# A nanobody against a Leeuwenhoekiella transcriptional regulator

Target sequence: MKAPSKKPNLSPYERYLLSALAYGVPVGKLPVILEFYSIEANSIGIVDKHLRSLRKKFNCKTNTQLVYELRNRVVALDLEGIGLRTLGFENPE

Starting nanobody: QVQLVESGGGLVQAEGSLRLSCLVSGDISSDYVLGWYRQAPGKQREFVARITSRGITGYADSVRGRFTISKDNSKKTLYLQMGSLQPEDTAVYYCRLVQYDSYWGQGTQVTVSS

Folding the sequences together gives this model.
Amino acid sequence: MKAPSKKPNLSPYERYLLSALAYGVPVGKLPVILEFYSIEANSIGIVDKHLRSLRKKFNCKTNTQLVYELRNRVVALDLEGIGLRTLGFENPE
Amino acid sequence: QVQLVESGGGLVQAEGSLRLSCLVSGDISSDYVLGWYRQAPGKQREFVARITSRGITGYADSVRGRFTISKDNSKKTLYLQMGSLQPEDTAVYYCRLVQYDSYWGQGTQVTVSS
């Protein structure tokens, strides 16, 4: 009988993808995040492959579910330093 | 849809300077990273410098202080000013654009003689 599995650790690649999704970065902009963090294998096809692998690993059907399930593993990203626009809402002040 | 054309490579003596250019043609997103990479014979391609759409720069430690990346948005041109060149900087230099997809130029040879 196997012991109950612990949740797998995230690679730096997976951690950046998850965190960017949690910040609301569209999938089409994930290559920009990865390039800024010096992850060269960042084509949209490779990104999609990693996202599918993450969903399978954590038994999630959608990226939204993946973000919810792994919300405690999200790390801060320097979106301002990267120069990415925010999700398009402005401070109402 | 996007093409990158490098120029400005050539032979230069050690301690010399060289300016590389990369002309970007096609549709550029509002969010991107432009950069320079290099590959010496028999070695893996390595990062040299990057600049984001907002103008935030980053450099490899081996070139920090000697190389300067910049861009001219009106000319759609990325630059790499290389100073204090050493024989170890000899490589093919590649321009790279990352947005939805990623794009590479064909490369320009830089050769630094001792």
């Amino acid at each position: 009988m196997k012991a109950p599995s612990k949740k797998p650790n995230l690679s730096p690649y997976e951690r950046y993808l998850l965190s960017a999704l949690a910040y609301g970065v569209p999938v089409g902009k994930l290559p920009v995040i990865l390039e800024f963090y010096s992850i060269e294998a960042n084509s949209i096809g490779i990104v999609d492959k990693h996202l599918r692998s993450l969903r399978k690993k954590f038994n999630c059907k959608t990226n939204t579910q993946l973000v919810y399930e792994l919300r405690n593993r999200v790390v801060a990203l320097d979106l301002e330093g990267i120069g990415l626009r925010t999700l398009g809402f402005e401070n109402p002040e | 849809q996007v093409q990158l054309v490098e120029s400005g490579g050539g032979l230069v003596q050690a301690e010399g300077s060289l300016r590389l250019s990369c002309l970007v043609s096609g549709d550029i997103s509002s969010d991107y990273v432009l950069g320079w990479y290099r590959q010496a014979p028999g070695k893996q391609r390595e990062f040299v410098a990057r600049i984001t759409s907002r103008g935030i720069t980053g450099y490899a430690d081996s070139v920090r202080g000697r190389f300067t990346i910049s861009k001219d948005n009106s000319k759609k041109t990325l630059y790499l000013q290389m100073g204090s060149l050493q024989p170890e900087d000899t490589a093919v230099y590649y321009c790279r654009l990352v947005q939805y997809d990623s794009y590479w130029g064909q490369g320009t040879q830089v050769t630094v003689s001792s």

The starting design sits against a largely helical patch of the regulator. Its CDR3 meets target Glu35, its CDR2 covers Phe36 and the stretch from Glu80 to Gly83, its CDR1 reaches Lys29 and Leu84, and its framework touches Glu35 and Glu40. Numbering is sequential along each chain, with no antibody scheme applied. Every structure and outcome here is predicted; none is measured.

## Round 1: aspartate 31 to lysine, arginine 96 to histidine

Binder Asp31 forms a salt bridge with target Lys29, and Arg96 forms one with target Glu35. With these changes, predicted affinity falls. No reliable pose emerges, plausibly because both charge pairs are compromised.

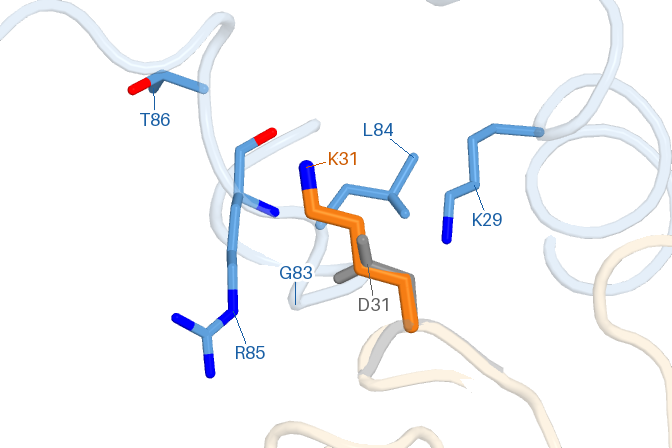
Aspartate 31 to lysine, overlaid on the earlier pose near target Lys29 and Leu84, with the old side chain gray, the new orange and the target blue. These views use one predicted model apiece and draw its polar contacts as dashes; some don't hold up in repeat predictions, and the text doesn't count them.

## Round 2: arginine 54 to glycine, tyrosine 100 to aspartate

Arg54 hydrogen-bonds to the backbone of target Glu80; Tyr100 rests on target Gly28 and Ile44. Modelled binding worsens. The variant's placement is uncertain, and neither change can be singled out.

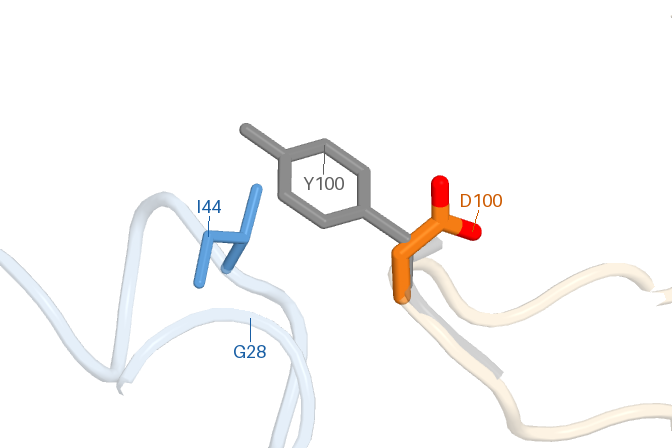
Tyrosine 100 to aspartate, overlaid on the earlier pose by target Gly28 and Ile44.

## Round 3: serine 29 to arginine, isoleucine 56 to leucine, arginine 96 to glutamate

Ser29 grazes target Lys29, Ile56 lies on target Gly81, and Arg96 pairs with target Glu35. The predicted grip loosens, leaving no dependable pose. Like charges at 29 and 96 may repel their target neighbors.

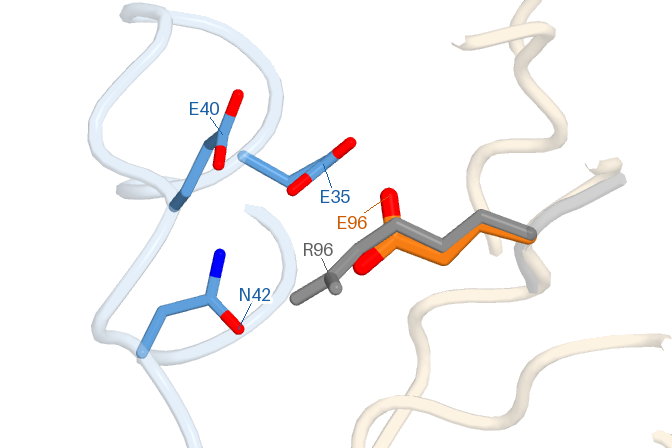
Arginine 96 to glutamate, overlaid on the earlier pose by target Glu35, Glu40 and Asn42.

## Round 4: isoleucine 56 to arginine, serine 102 to isoleucine

Ile56 contacts target Gly81, while Ser102 skims target Asn42. In predicted binding, the advantage goes to the current lead. The variant docks ambiguously, so contacts offer no explanation.

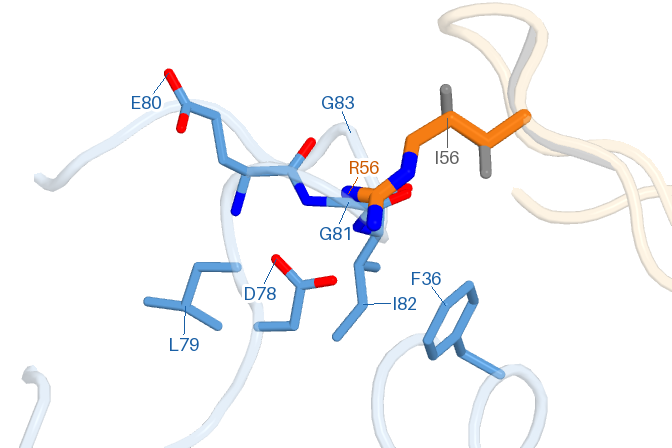
Isoleucine 56 to arginine, overlaid on the earlier pose near target Phe36, Asp78 and Gly81.

## Round 5: arginine 96 to glycine

Besides pairing with target Glu35, Arg96 hydrogen-bonds to Asn42 and the Glu40 backbone. With glycine there, predicted affinity falls and the pose becomes uncertain. This lone change suggests that the side chain at 96 anchors the binder.

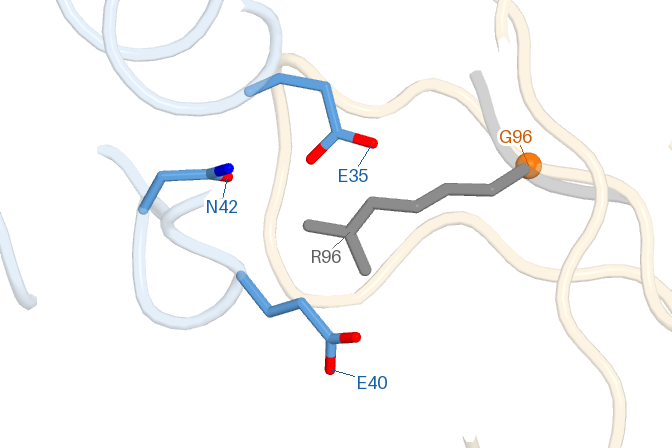
Arginine 96 to glycine, overlaid on the earlier pose by target Glu35, Glu40 and Asn42.

## Round 6: tyrosine 32 to leucine, aspartate 101 to glutamine

Tyr32 and Asp101 only brush target Val32 and Ile44, respectively. Computed binding worsens, without a trustworthy pose. Such faint contacts do not explain the loss.

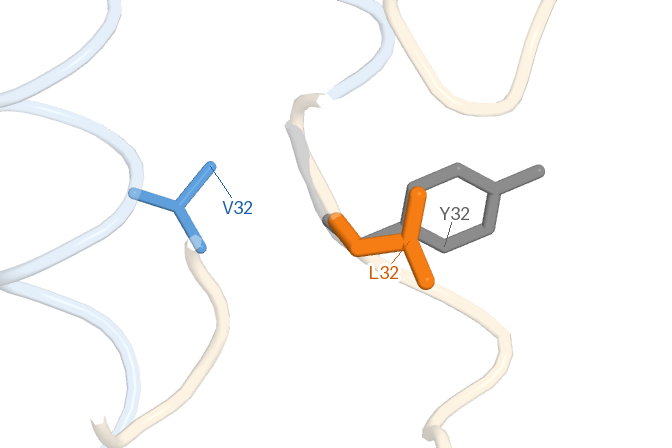
Tyrosine 32 to leucine, beside target Val32.

## Round 7: serine 29 to aspartate

Ser29 lies at the fringe of target Lys29. The predicted grip tightens, and this variant becomes the current lead. Asp29 makes no persistent contact here, though attraction to the nearby lysine may help.

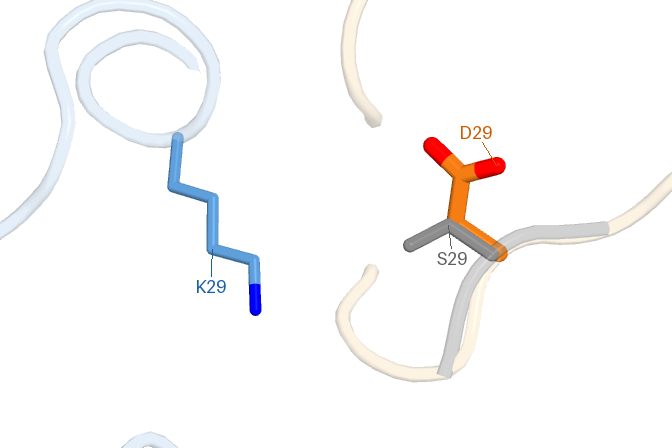
Serine 29 to aspartate, near target Lys29.

## Round 8: threonine 52 to serine, isoleucine 56 to lysine, arginine 96 to lysine

Thr52 sits against target Phe36 and Ile82, Ile56 against Gly81, and Arg96 against Glu35. The predicted advantage goes to the variant, and all three changes are kept.

Ser52 retains the packing and hydrogen-bonds to the backbone of target Gly81. Lys56 adds contact with target Phe36 and a salt bridge to Asp78. Lys96 gives up arginine's hydrogen bonds but still pairs with target Glu35, suggesting that charge is what matters there. The credit cannot be divided.

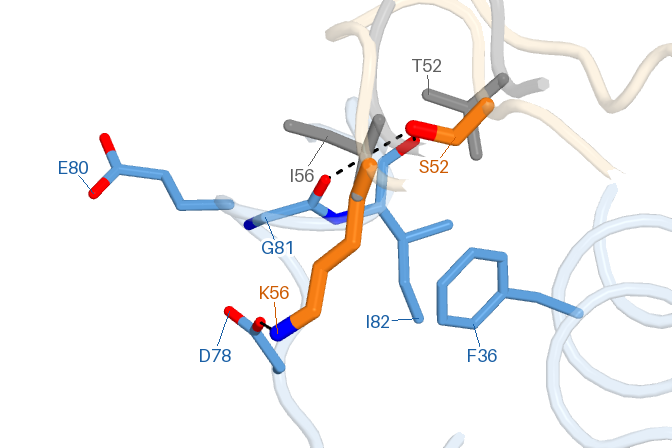
Threonine 52 to serine and isoleucine 56 to lysine, with target Phe36, Asp78, Gly81 and Ile82.

## Round 9: aspartate 31 to tyrosine, arginine 54 to leucine

Asp31 touches target Lys29 and Leu84; Arg54 now sits near the like-charged target Arg85. With this pair, predicted affinity falls sharply. Tyr31 reaches target Gly83, Leu84 and Leu87 and makes a backbone hydrogen bond with Lys29, while Leu54 meets Gly83. These reasonable-looking contacts leave the drop unexplained.

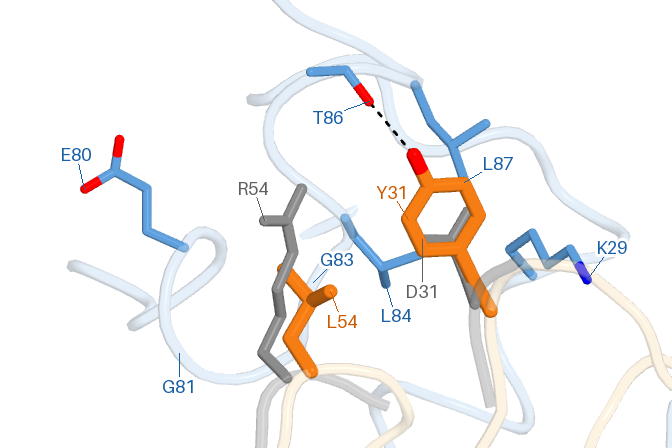
Aspartate 31 to tyrosine and arginine 54 to leucine, near target Lys29, Gly83, Leu84 and Leu87.

## Round 10: arginine 54 to alanine, glutamine 99 to serine

Arg54 remains near target Arg85, and Gln99 skims target Gly28, Pro31 and Val32. Modelled binding improves, and both changes join the current lead. Neither new residue touches much, but binder Asp31 regains its salt bridge with target Lys29. Relief of repulsion from Arg85 may contribute, although removing the charge did not suffice in round 9.

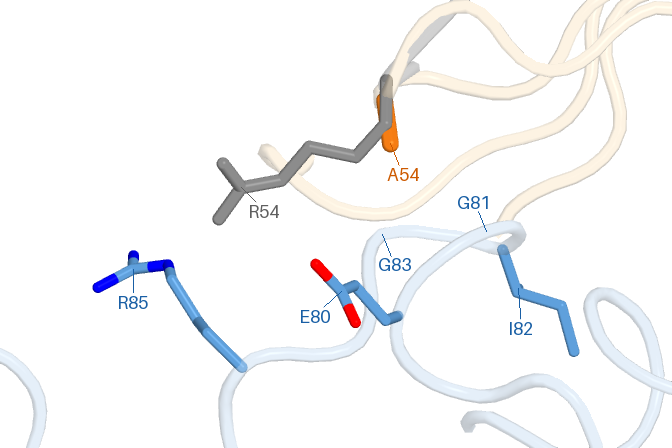
Arginine 54 to alanine, beside target Glu80 to Gly83 and Arg85.

## Round 11: aspartate 31 to phenylalanine, tyrosine 100 to aspartate

Asp31 contacts target Lys29 and Leu84; Tyr100 covers target Gly28 and Ile44. The predicted grip tightens, and both changes carry forward.

Phe31 nestles among target Lys29, Val32, Ile33, Ile82, Leu84 and Leu87, whereas Asp100 makes only glancing contact. Burying a ring in this hydrophobic pocket probably outweighs the lost salt bridge, though the changes are not separated. Tyrosine's hydroxyl may have suited the pocket less well.

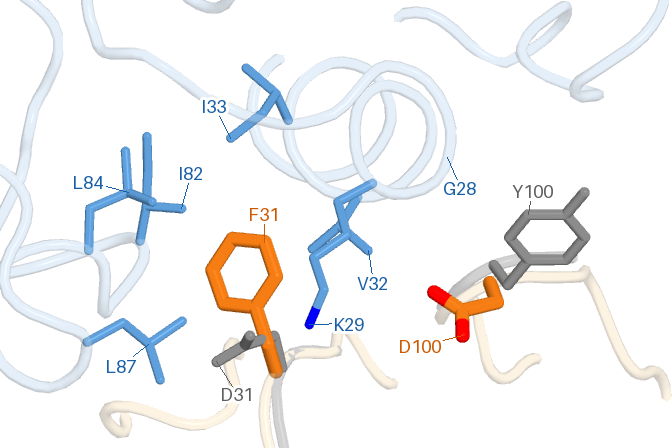
Aspartate 31 to phenylalanine and tyrosine 100 to aspartate, with target Gly28, Lys29, Val32, Ile33, Ile82, Leu84 and Leu87.

## Round 12: serine 52 to asparagine, lysine 56 to leucine, aspartate 100 to asparagine

Ser52 touches target Phe36, Gly81 and Ile82, Lys56 pairs with Asp78, and Asp100 grazes Gly28 and Lys29. The current lead has a large predicted advantage. Asn52 loses target Ile82 and Leu56 cannot form the salt bridge; either could be costly. Asn100 stays peripheral.

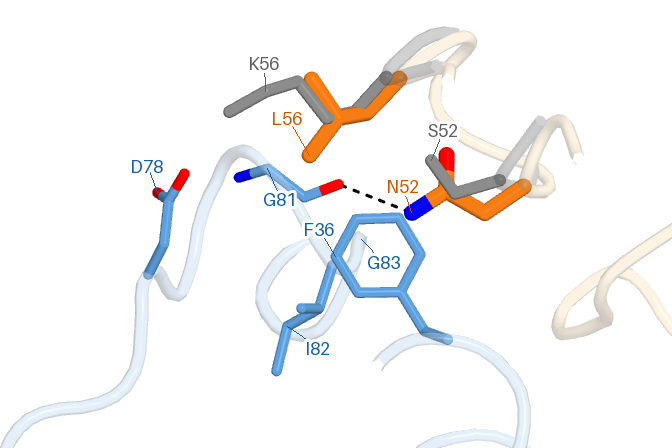
Serine 52 to asparagine and lysine 56 to leucine, near target Phe36, Asp78 and Ile82.

## Round 13: valine 33 to threonine, serine 52 to glutamate, serine 99 to threonine

Val33 lies against target Glu35 and Phe36, Ser52 against Phe36 and Ile82, and Ser99 lightly against Gly28 and Val32. Predicted affinity falls steeply, and no convincing pose remains. A large, charged residue at 52 may fit its nonpolar surroundings poorly.

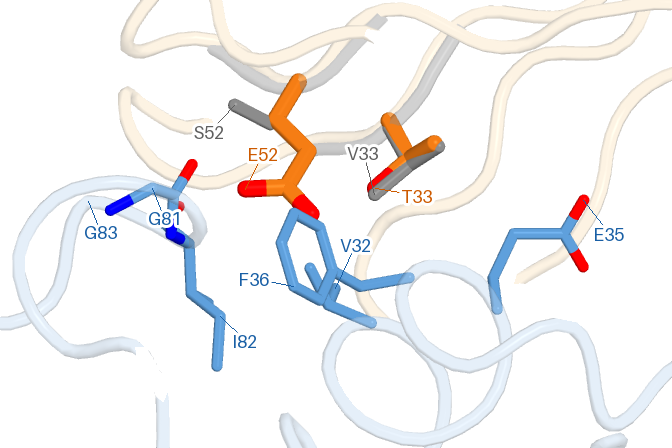
Serine 52 to glutamate and valine 33 to threonine, overlaid on the earlier pose by target Glu35, Phe36 and Ile82.

## Round 14: valine 33 to isoleucine, alanine 54 to glycine, lysine 96 to arginine

Val33 and Lys96 both meet target Glu35, while Ala54 skims target Glu80 to Gly83. Computed binding worsens greatly. Ile33 adds target Val32, Gly54 hydrogen-bonds to the Ile82 backbone, and Arg96 reaches Asn42. Binder Phe31, however, loses target Leu87, perhaps displaced by the extra bulk at 33.

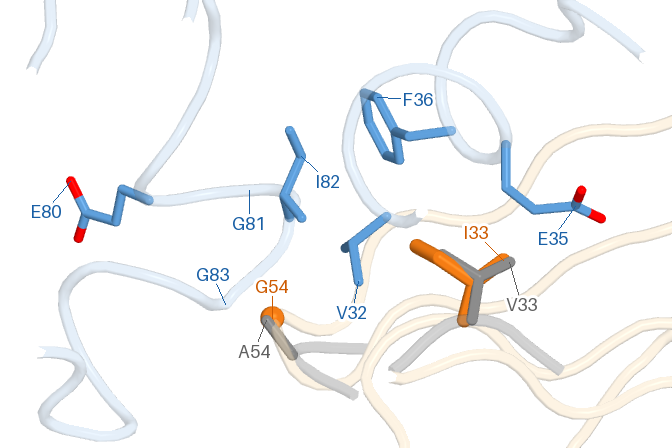
Valine 33 to isoleucine and alanine 54 to glycine, near target Val32, Glu35, Phe36 and Ile82.

## Round 15: lysine 56 to arginine

Lys56 lies across target Phe36 and Gly81 and pairs with Asp78. The modelled grip loosens. Arg56 keeps all these contacts, but binder Tyr37 loses its packing against target Glu40. The broader side chain may shift the binder's seating.

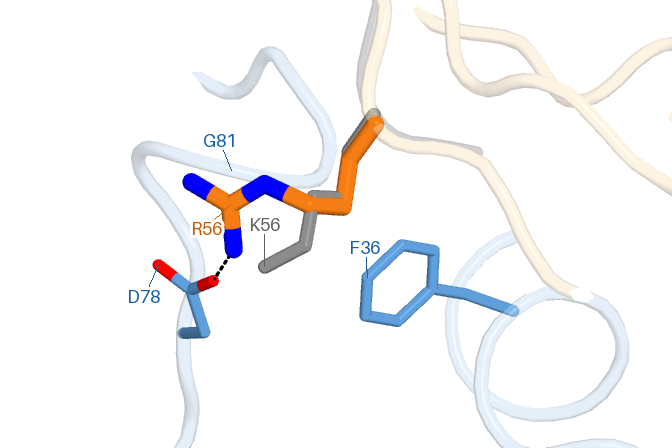
Lysine 56 to arginine, with target Phe36, Asp78 and Gly81.

## Round 16: serine 52 to asparagine, valine 98 to alanine

Ser52 sits by target Phe36 and Ile82; Val98 covers target Pro31, Val32 and Glu35. Prediction strongly favors the current lead, and the variant finds no clear pose. Crowding at 52 and lost packing at 98 are both plausible causes.

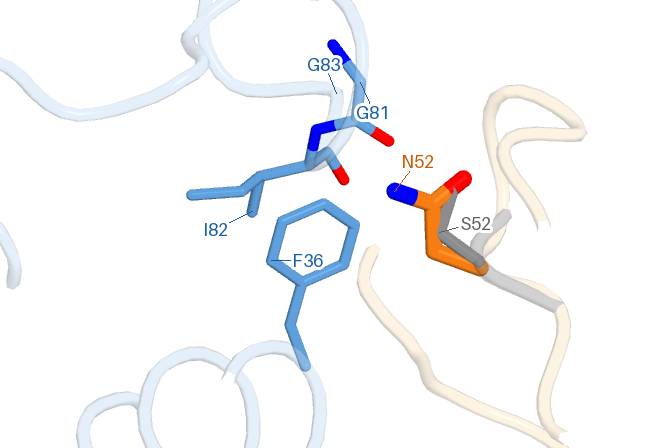
Serine 52 to asparagine, overlaid on the earlier pose by target Phe36, Gly81 and Ile82.

## Round 17: valine 33 to leucine

Val33 fits against target Glu35 and Phe36. With leucine alone, predicted affinity falls sharply. Leu33 gains target Val32, but binder Phe31 loses target Lys29, Val32 and Ile33 as binder Tyr32 moves onto the surface. One extra carbon apparently rearranges CDR1 and spoils the ring's fit.

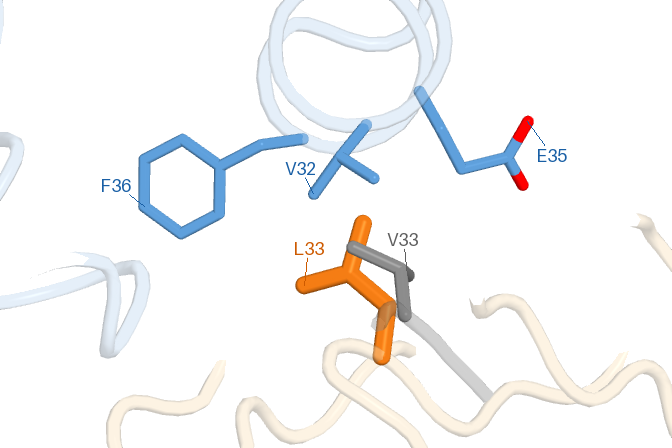
Valine 33 to leucine, with target Val32, Glu35 and Phe36.

## Round 18: alanine 54 to serine, lysine 96 to arginine, serine 99 to glutamine

Ala54 and Ser99 touch the target lightly, while Lys96 pairs with target Glu35. Modelled binding worsens greatly. All three new residues add hydrogen bonds: Ser54 with target Glu80 and Gly81, Arg96 with Glu40, and Gln99 with Lys29. The contacts do not account for the decline.

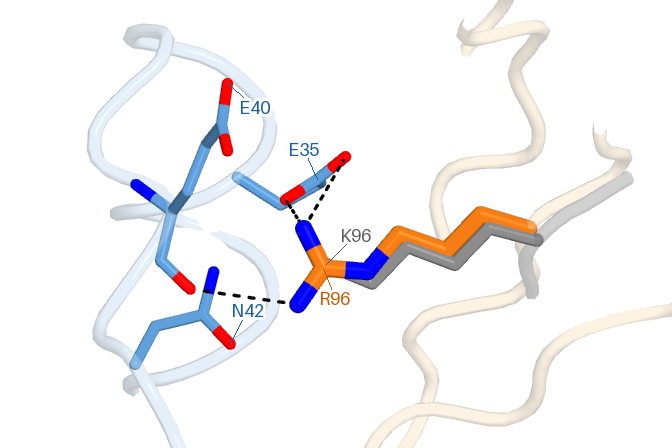
Lysine 96 to arginine, with target Glu35, Glu40 and Asn42.

## What the target wants

The best design comes from round 11. It is predicted to bind far better than the start, with a confidently modelled interface.

Final nanobody: QVQLVESGGGLVQAEGSLRLSCLVSGDIDSFYVLGWYRQAPGKQREFVARISSAGKTGYADSVRGRFTISKDNSKKTLYLQMGSLQPEDTAVYYCKLVSDDSYWGQGTQVTVSS

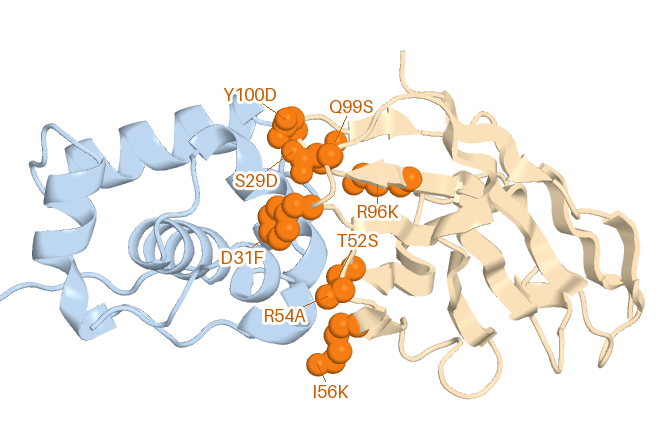
The final complex, with the target pale blue, the binder pale orange and side chains that differ from the start as orange spheres.

The predictions favor a nonpolar ring, phenylalanine, at binder position 31, filling the pocket lined by target Val32, Ile33, Ile82, Leu84 and Leu87. Compact residues carry the center: valines at 33 and 98 against the helix bearing target Glu35, and serine at 52 against Phe36 and Ile82.

Complementary charges surround this core. Lys96 pairs with target Glu35, Lys56 with Asp78, and Asp29, in the final model, with Lys29. Binder Tyr37 and Arg50, never varied, hydrogen-bond to target Glu35 and to Phe36 and Ser38, respectively.

The predictions argue against losing the positive charge at 96, enlarging 33, or using arginine at 56. Less directly, they disfavor bulk at 52 and a positive charge at 54, near target Arg85. Added hydrogen bonds alone do not ensure better predicted binding.